The target was an antibiotic biosynthesis monooxygenase from a Flavobacteriales bacterium, possibly only one domain of the full protein.

Target sequence: MFAKTPKPPYFTVVFTSQRTRVEEGYTEMNDSLWNDAQKLGGFLGSESLRNEDGFGVTVLYFKDMETIQEWSKYQKHLRTKEMGKRKWYEGYRVRIGKVEREYGMG

The binder was an antibody Fv, and the run began from this pair of heavy and light chains.

Starting design: VH: DVQLKQSGSSLVQPSQSLSVTCTVSGFSLSRYFIHWVRQSPGKGLEWLGVIYSDDDIRYNAAFISRLSITKDNSKSQVFFKMNSLQARDTAIYYCARLERKPPSDYRGDYWGQGTSVTVSS VL: DIQVTQTPSSLSASLGGKVTITCKTSQDIISNLAWYQHKPGKGPRLLIHYATDLQPGIPSRFSGSGSGRDYSFSISNLEPEDIATYYCLQLYGPFTFGGGTKLEIK

Predicted complex (target, then binder):
């Protein structure tokens, strides 16, 4: 299902990751990321997909950089806590972009 | 099934405190937020505050000096306390699981049955 | 804090008619607005989520529209069961209800 975003400009955060084989506790951690974004009025929605090999992409949409900075404080706190256990991610990349235009079908 | 059950109605003397316990089932307080809302005669619905899944709290600025919201995740309980009640605080107090999500991810809202509070004048 | 101005505070309308209620916000809330029905002796009932999305089981004669700072809610083909007080709720920042609109059927 496509996120409902306003007319550009707005911002995106693309989180790509490679999972470990560990499933214990992941759903709870992933839900926590959603809950952190929900605190932020400038959060516009997200789209995500994860394959069977554990490679995944989540695209989050935000009104402005201030909102992303607030969200990144929650994300860093969560990652520091969870990465200290080395449970869920073999690696990840975070890319932040400005959406200047959009078009689509459907 | 998602349920929120509130402690029963109370009669409160002016300047005393109100305490309401919201016991939840069908979901974890470590994953969802609990909001508090009241409905007063003549004033309608007012949002009072929220306790987040990570125990962070936000209060309505008009009530912040006299509200305390806490929870115990292991007991699935949220505790609402409001001090210094006056006649204007007579209302039905609700706990609710409310969400702000895109329509595709939205699971609806869930409300407690309400706790009727009367402040004697 | 985000201020919400709901108008009118009361309405009187005929069966089969149409009414419109508006909510204006002090800042852009990016469609983070819900509409609730409240009847005496019952808890609030969510009608519309995300400004326009009708909840399951709510008749199609209820509708919502708007964006930015300006939102509208309409009931067409009024029925006796529609006697209630209606509220908007902004969900962008710390939540704020509108002042309510008491609907009477003459």
């Amino acid at each position: 299902m496509f996120a409902k975003t306003p007319k550009p400009p707005y911002f995106t955060v693309v989180f790509t990751s490679q999972r470990t084989r560990v499933e214990e506790g992941y759903t709870e951690m992933n839900d926590s990321l959603w809950n952190d974004a929900q605190k932020l009025g400038g959060f516009l929605g997200s789209e995500s997909l994860r394959n069977e090999d554990g490679f995944g992409v989540t695209v989050l949409y935000f009104k402005d950089m201030e909102t992303i900075q607030e969200w990144s404080k929650y994300q860093k706190h969560l990652r520091t806590k969870e990465m200290g256990k080395r449970k869920w991610y073999e690696g990840y990349r975070v890319r932040i972009g400005k959406v200047e235009r959009e078009y689509g079908m459907g | 099934d998602v349920q929120l059950k509130q402690s029963g109605s109370s009669l409160v003397q002016p300047s005393q405190s109100l305490s309401v316990t919201c016991t939840v089932s069908g979901f974890s307080l470590s994953r969802y937020f609990i909001h508090w809302v009241r409905q007063s005669p003549g004033k309608g619905l007012e949002w009072l505050g929220v306790i987040y899944s990570d125990d962070d709290i936000r209060y309505n600025a008009a009530f912040i000096s006299r509200l305390s919201i806490t929870k115990d995740n292991s007991k699935s309980q949220v505790f609402f306390k409001m001090n210094s009640l006056q006649a204007r605080d007579t209302a039905i107090y609700y706990c609710a699981r409310l969400e702000r999500k895109p329509p595709s991810d939205y699971r609806g809202d869930y409300w407690g049955q309400g706790t009727s509070v009367t402040v004697s004048s | 804090d985000i201020q919400v101005t709901q108008t009118p505070s009361s309405l009187s309308a005929s069966l089969g008619g149409k009414v419109t209620i508006t909510c204006k916000t002090s800042q852009d809330i990016i469609s983070n607005l819900a509409w609730y029905q409240h009847k005496p002796g019952k808890g609030p009932r969510l009608l519309i989520h995300y400004a326009t999305d009708l909840q399951p089981g709510i008749p199609s004669r209820f509708s919502g529209s708007g964006s930015g700072r300006d939102y509208s809610f309409s009931i067409s083909n009024l029925e006796p069961e529609d006697i209630a007080t209606y509220y908007c709720l902004q969900l962008y920042g710390p939540f704020t209800f509108g002042g309510g609109t008491k609907l009477e059927i003459k």

Numbering simply counts along each chain as shown. The target site centered on a helical stretch running from T27 through D31, W34, N35 and D36 to Q38 and K39. The loop L40 to F43 followed it, with strand residues L44, S46, S48 and R50 nearby and M1, K4, P6 and K63 at the edges. It was a mixed surface, with acids, lysines, a tryptophan and exposed loop backbone.

In the starting model, heavy R31 formed a salt bridge with target D31, and heavy D54 formed one with target K39 despite lying near the like-charged D36. Heavy F33 and Y52 lay against the helix, while the side chain of heavy R100 hydrogen-bonded to loop backbone. On the light chain, I30 covered P6, L44 and K63, Y50 and D53 engaged K4, and Y92 rested on G41 and G42. Structures and outcomes alike were computed, not measured, so experiments might disagree.

Round one paired two heavy-chain mutations, D56→E in CDR-H2 and P103→R in CDR-H3. Predicted affinity rose, and both were carried forward. D56 had made only slight contact with target K39, whereas E56 formed a salt bridge with it. P103 had grazed K4; R103 instead paired with D31 and lay against W34. The likely reason is charge, since each new side chain met an opposite partner, though the two effects were not separated.

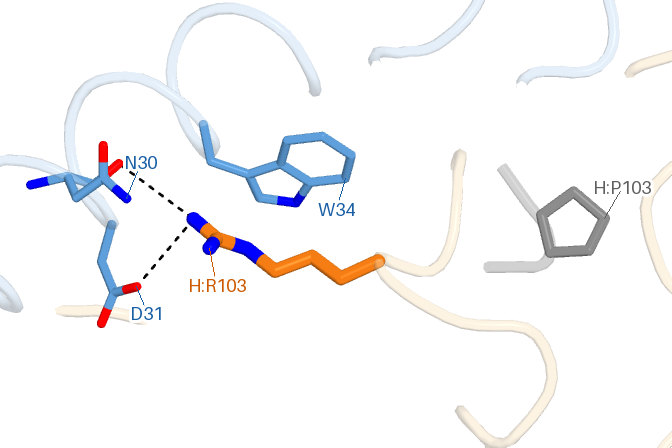
Heavy P103→R near target N30, D31 and W34, with the old side chain gray, the new one orange, target residues blue, and the old binder laid onto the new pose. The close-ups each come from a single predicted structure, whose polar contacts are dashed; the text goes by what most predictions agree on, which may be fewer bonds.

Round two combined heavy F33→L (CDR-H1), heavy D54→S (CDR-H2) and light Y50→F (CDR-L2). The set was strongly disfavored by the calculation, and the running best stood. L33 kept only a light touch on N35, where F33 had covered N35 and Q38. S54 gained a hydrogen bond to D36 but gave up the salt bridge with K39, and F50 still lay on K4 without the hydrogen bond to its backbone. Loss of the acid opposite K39 probably contributed, because serine carries no charge.

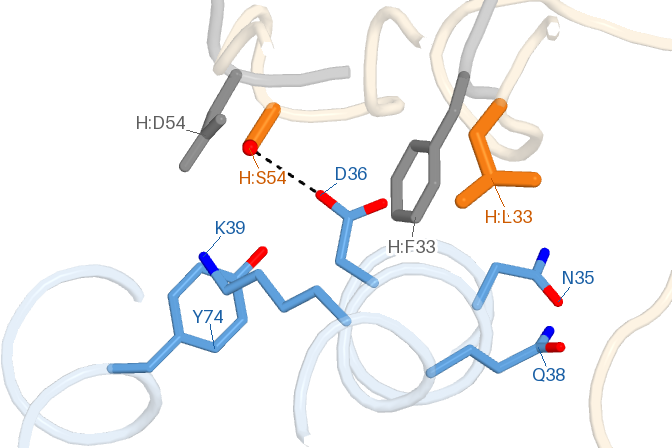
Heavy D54→S and F33→L with target N35, D36, Q38, K39 and Y74.

Round three changed heavy Y52→S in CDR-H2 and light Y92→H in CDR-L3. Predicted affinity fell sharply, and neither mutation was kept. Y52 had rested on K39 and Y92 on G41, but the model could not place the variant reliably, so its new contacts cannot be read. Serine's much smaller side chain may have left the K39 surface uncovered.

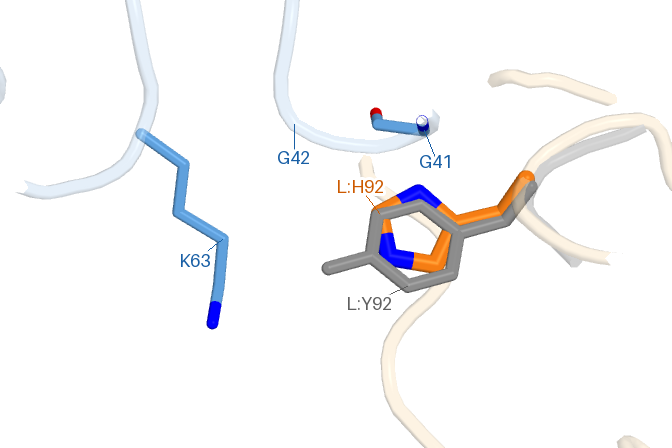
Light Y92→H near target G41, G42 and K63, with the variant laid onto the earlier design's pose.

Round four took heavy Y52→P together with heavy D105→N in CDR-H3. The predicted effect was strongly negative, leaving the running best unchanged. D105 had no steady contact with the target, while Y52 still covered K39. Proline has no aromatic ring to replace that contact, a plausible cause, but again the variant's placement was unreliable.

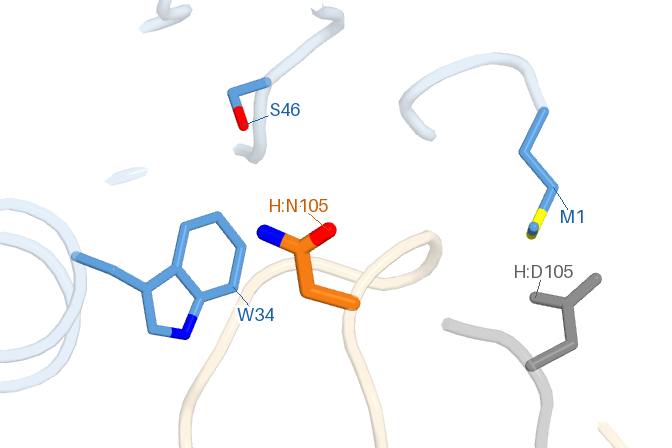
Heavy D105→N with target M1, W34 and S46, the variant laid onto the earlier design's pose.

Round five brought in heavy R31→W, D54→N and D105→V. Together they were predicted to be severely damaging and were dropped. In the running best, the backbone of R31 hydrogen-bonded to N35, and D54 bridged to K39. Neutral asparagine could not have kept that salt bridge, which may explain part of the drop; the model offered no trustworthy new contacts to test the idea.

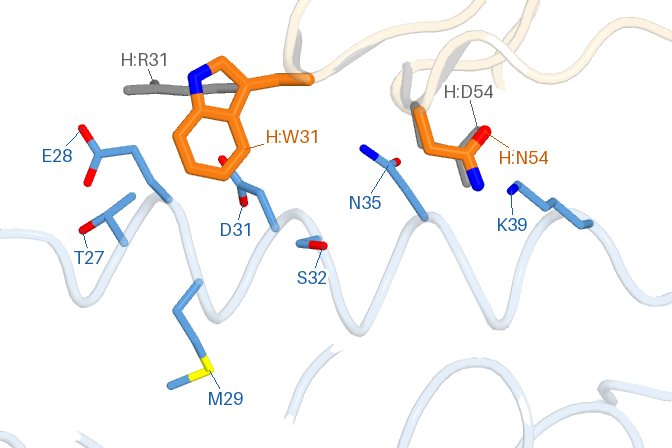
Heavy R31→W and D54→N with target T27, E28, M29, D31, S32, N35 and K39, the variant laid onto the earlier design's pose.

Round six tested heavy R31→N, heavy R100→K and light I30→K (CDR-L1). Predicted affinity dropped steeply, and the running best held. R100 had hydrogen-bonded to the backbone of Q38 and lain on L40 and G41, while light I30 had covered P6, L44 and K63. Lysine at light 30 would bring a second positive charge toward K63, a possible penalty, although the variant had no dependable pose.

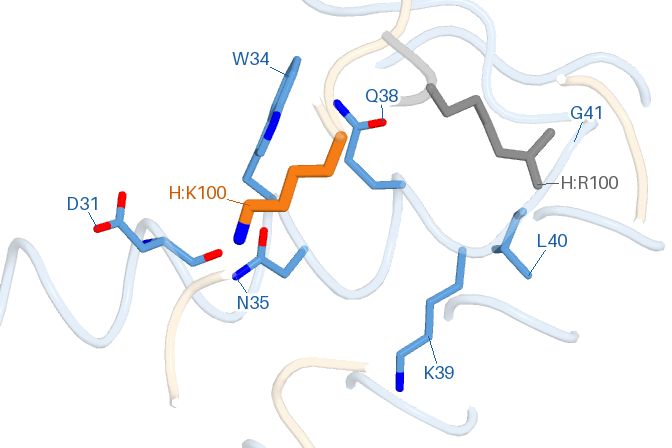
Heavy R100→K with target D31, W34, N35, Q38, K39, L40 and G41, the variant laid onto the earlier design's pose.

Round seven joined heavy F33→Y, heavy D105→P and light D53→L. The calculation came out heavily against the trio, so nothing was carried forward. Y33 kept its contact with N35 but lost Q38, and position 105 remained clear of the target. L53 on the light chain only brushed M1, where D53 had formed a salt bridge with K4. New hydrogen bonds from heavy R100, heavy K101 and light Y92 did not compensate; the uncharged leucine's inability to pair with K4 is one likely factor.

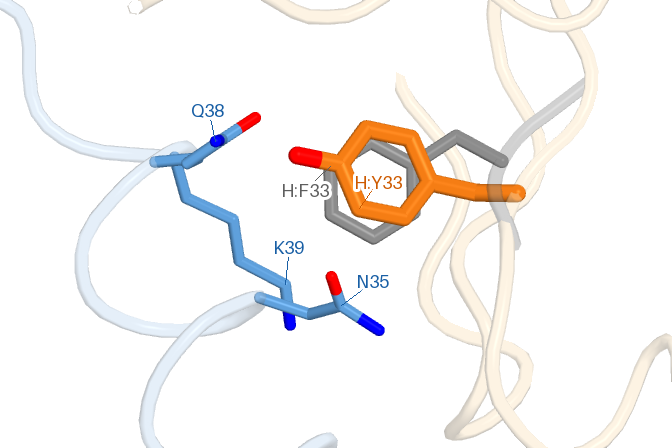
Heavy F33→Y with target N35, Q38 and K39.

Round eight put heavy F33→L alongside heavy S53→L (CDR-H2) and heavy Y106→E (CDR-H3). Predicted affinity rose, and this triple became the running best. L33 now lay against W34 and Q38. S53 had scarcely met N35, but L53 covered D31, W34 and N35 and made a backbone hydrogen bond to N35. Heavy Y52 also reached N35 and Q38, while position 106 touched nothing before or after. The added nonpolar surface at 53 may have helped, but L33 had also appeared in a failed combination, so its own value stayed open.

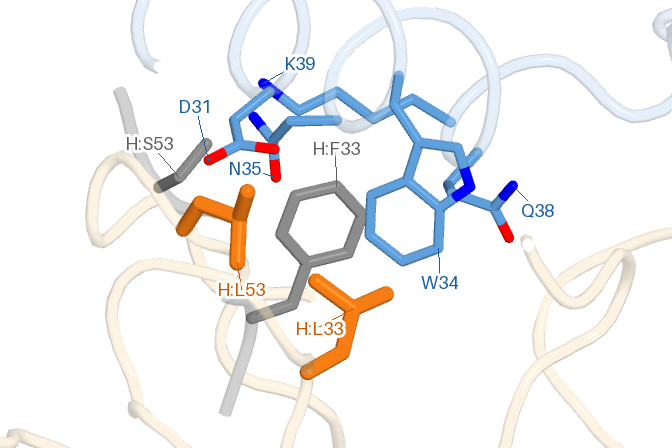
Heavy F33→L and S53→L with target D31, W34, N35, Q38 and K39.

Round nine introduced heavy Y52→K, heavy R58→W and light Y50→M. The combination was predicted to be highly damaging, and the running best survived. Y52 had covered N35, Q38 and K39, R58 had lain on K39 and hydrogen-bonded to its backbone, and Y50 had held K4 in a similar way. A lysine at heavy 52 would face the like charge of K39, a reasonable suspect, though the new arrangement was too uncertain to inspect.

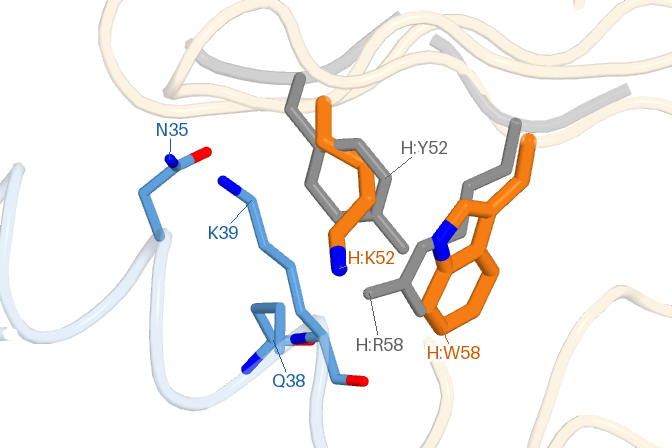
Heavy Y52→K and R58→W with target N35, Q38 and K39, the variant laid onto the earlier design's pose.

Round ten consisted of heavy L53→I, heavy R100→I and light Y92→D. The predicted effect was strongly negative, and all three were set aside. R100 had been hydrogen-bonding to the backbone of L40 and G41, which isoleucine's side chain cannot do; that loss may have mattered. L53→I was a far milder change in size and polarity, so its share is unclear, and no reliable pose settled the question.

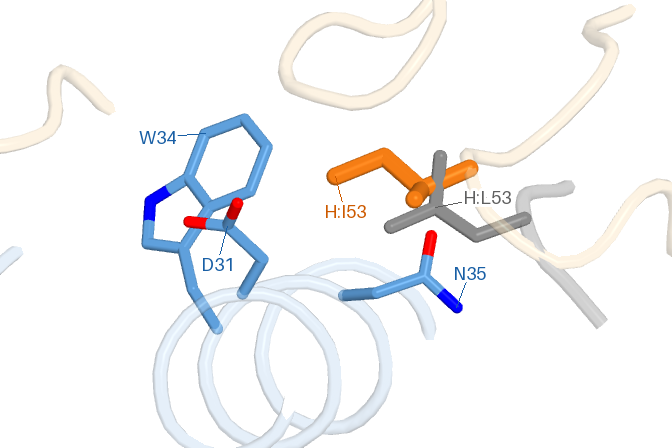
Heavy L53→I with target D31, W34 and N35.

Round eleven altered heavy L33→Y, R100→N and R103→K. Predicted affinity collapsed, and the running best remained. L33 had rested on W34 and Q38, R100 had held the L40 and G41 backbone, and R103 had bridged to D31 while lying on W34. Lysine keeps the positive charge at 103, so charge loss cannot be blamed there. Asparagine at 100 is shorter and neutral, a more obvious weakness, but the contacts could not be modelled confidently.

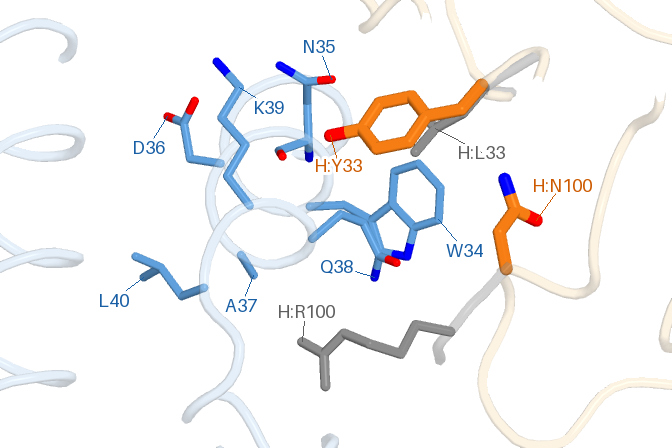
Heavy R100→N and L33→Y with target W34, N35, D36, A37, Q38, K39 and L40, the variant laid onto the earlier design's pose.

Round twelve grouped heavy Y52→R with light I30→V and light D53→W. It was strongly disfavored by the calculation, and none of the three advanced. Y52 had lain over N35, Q38 and K39; arginine there would set positive charge beside K39, which may have hurt. D53's salt bridge with K4 was also at stake, and the unreliable pose prevented a finer accounting.

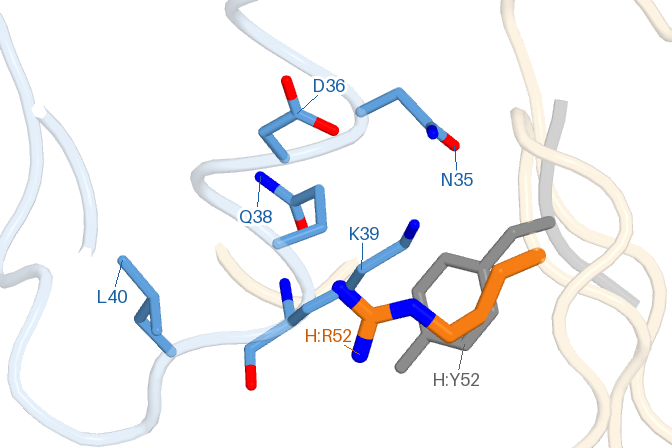
Heavy Y52→R with target N35, D36, Q38, K39 and L40, the variant laid onto the earlier design's pose.

Round thirteen made three light-chain mutations: I30→V and N32→K in CDR-L1, and T52→D in CDR-L2. They were predicted to be advantageous together, and the running best moved on to include them. V30 kept L44 and K63 but released P6. K32 hydrogen-bonded to the backbone of G41 and F43, and D52 formed a salt bridge with K4; neither position had made steady contact before. The pose shifted too: heavy K101 paired with D31 and lay on W34, R103 hydrogen-bonded to S48, and R100 lost its loop contacts. The new polar and charged partners offer a plausible explanation.

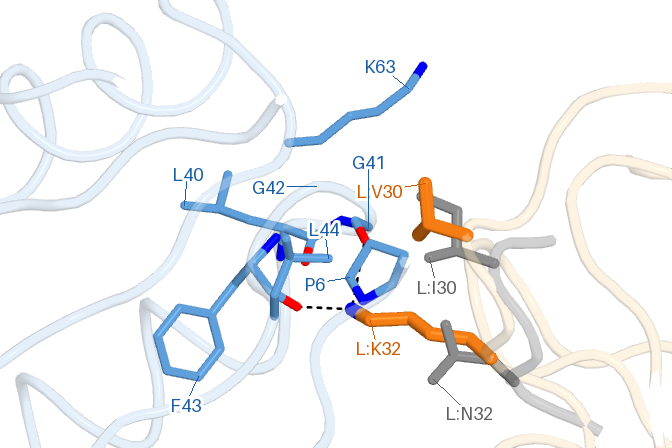
Light I30→V and N32→K with target P6, L40, G41, G42, F43, L44 and K63.

Round fourteen replaced heavy E99→Q (CDR-H3), light D52→G and light Y92→K. Predicted affinity fell by a large margin, so the running best stayed put. E99 had lain against W34, D52 had bridged to K4, and Y92 had covered G41 and G42. Glycine has no side chain with which to hold K4, a likely part of the loss, but the variant's contacts were not resolved with confidence.

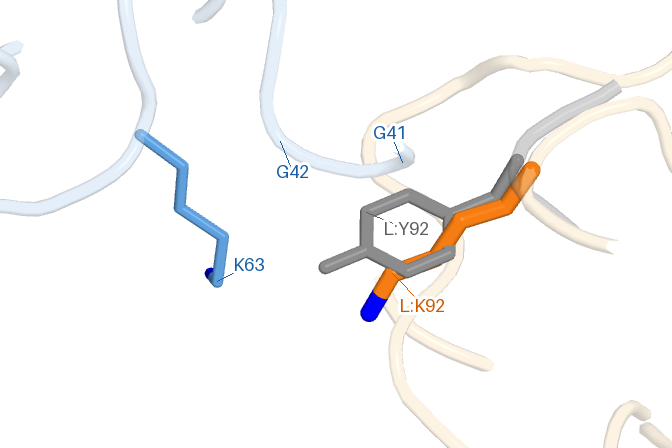
Light Y92→K with target G41, G42 and K63.

Round fifteen trimmed heavy Y32→A and L33→S in CDR-H1 and light K32→S in CDR-L1. The trio was predicted to be severely damaging and went no further. A32 lost Y32's faint contact with W34, S33 only skimmed N35 and Q38, and S32 on the light chain dropped the hydrogen bonds to G41 and F43. The pose shifted, and heavy L53 and E99 came away from W34. Heavy K101 picked up bonds to the loop backbone, evidently not enough. Smaller side chains probably left too little contact surface.

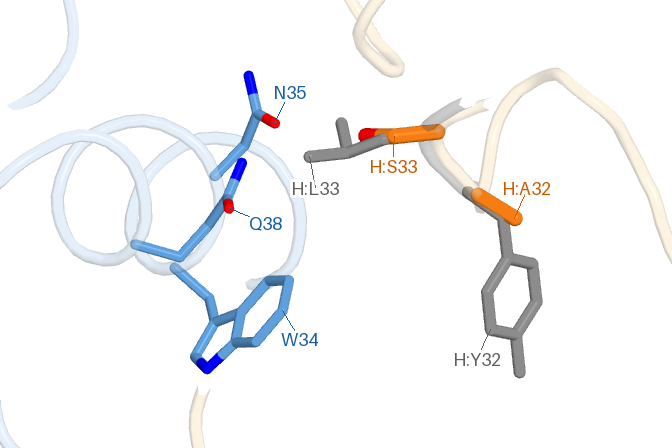
Heavy L33→S and Y32→A with target W34, N35 and Q38.

Round sixteen mutated heavy R31→I, heavy Y52→N and light Y92→R. The calculation ranked the result far below the running best, which was retained. R31 had bridged to D31, an interaction uncharged isoleucine cannot make. The modelled binder settled in a different pose: I31 grazed R21 and V22, N52 met E24 and K87, and R92 made a backbone hydrogen bond to T27. The original site contacts of all three were gone.

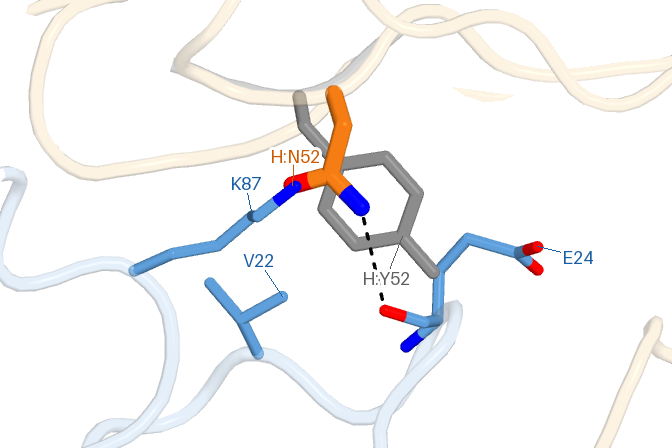
Heavy Y52→N with target V22, E24 and K87, the old binder laid onto the new pose.

The overall best was the design from round thirteen, with a predicted affinity far above the start. It carried heavy F33→L, S53→L, D56→E, P103→R and Y106→E, and light I30→V, N32→K and T52→D.

Final design: VH: DVQLKQSGSSLVQPSQSLSVTCTVSGFSLSRYLIHWVRQSPGKGLEWLGVIYLDDEIRYNAAFISRLSITKDNSKSQVFFKMNSLQARDTAIYYCARLERKPRSDERGDYWGQGTSVTVSS VL: DIQVTQTPSSLSASLGGKVTITCKTSQDIVSKLAWYQHKPGKGPRLLIHYADDLQPGIPSRFSGSGSGRDYSFSISNLEPEDIATYYCLQLYGPFTFGGGTKLEIK

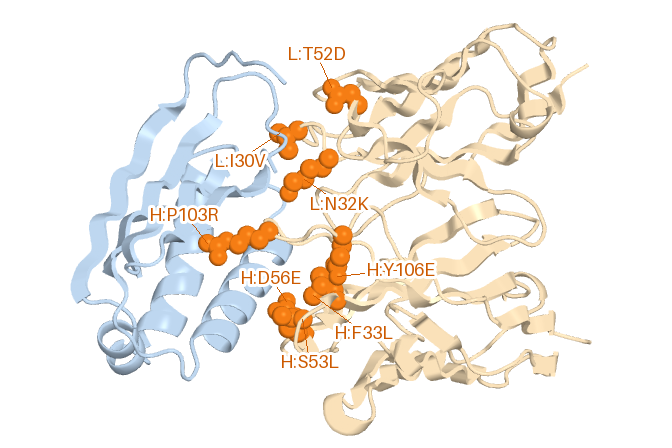
The whole final complex, with the target pale blue, the binder pale orange and the side chains that differ from the start shown as orange spheres.

Taken together, the predictions favor a binder that matches this target's charges and covers its helix. Around K39, they favor acids at heavy 54 and 56, with an aromatic at heavy 52; serine, proline, asparagine, lysine and arginine at 52 all appeared in losing sets. D31 calls for positive charge, supplied by heavy R31 and K101 in the final model, and W34 and N35 for nonpolar cover from heavy L53. Leucine at heavy 33 suited the final setting but not an earlier one, so it depends on its neighbors. Heavy R58 and R103 add polar contacts to K39 and S48.

On the light chain, K4 favors an acid, D52 in the final model and D53 before it, with Y50 alongside. The G41 to F43 loop favors a side chain that can hydrogen-bond to its backbone, such as K32, and tyrosine at 92; histidine, aspartate, lysine and arginine at 92 all featured in losses. A small nonpolar residue at light 30 suits L44 and K63, although valine there both won and lost in different company. The changes to avoid are those that strip charge opposite K4, K39 or D31, or set positive charge beside K39. Because mutations were always tried in groups, these are patterns rather than proven single effects, and heavy R100, sensitive in earlier combinations, had lost its loop contacts by the end.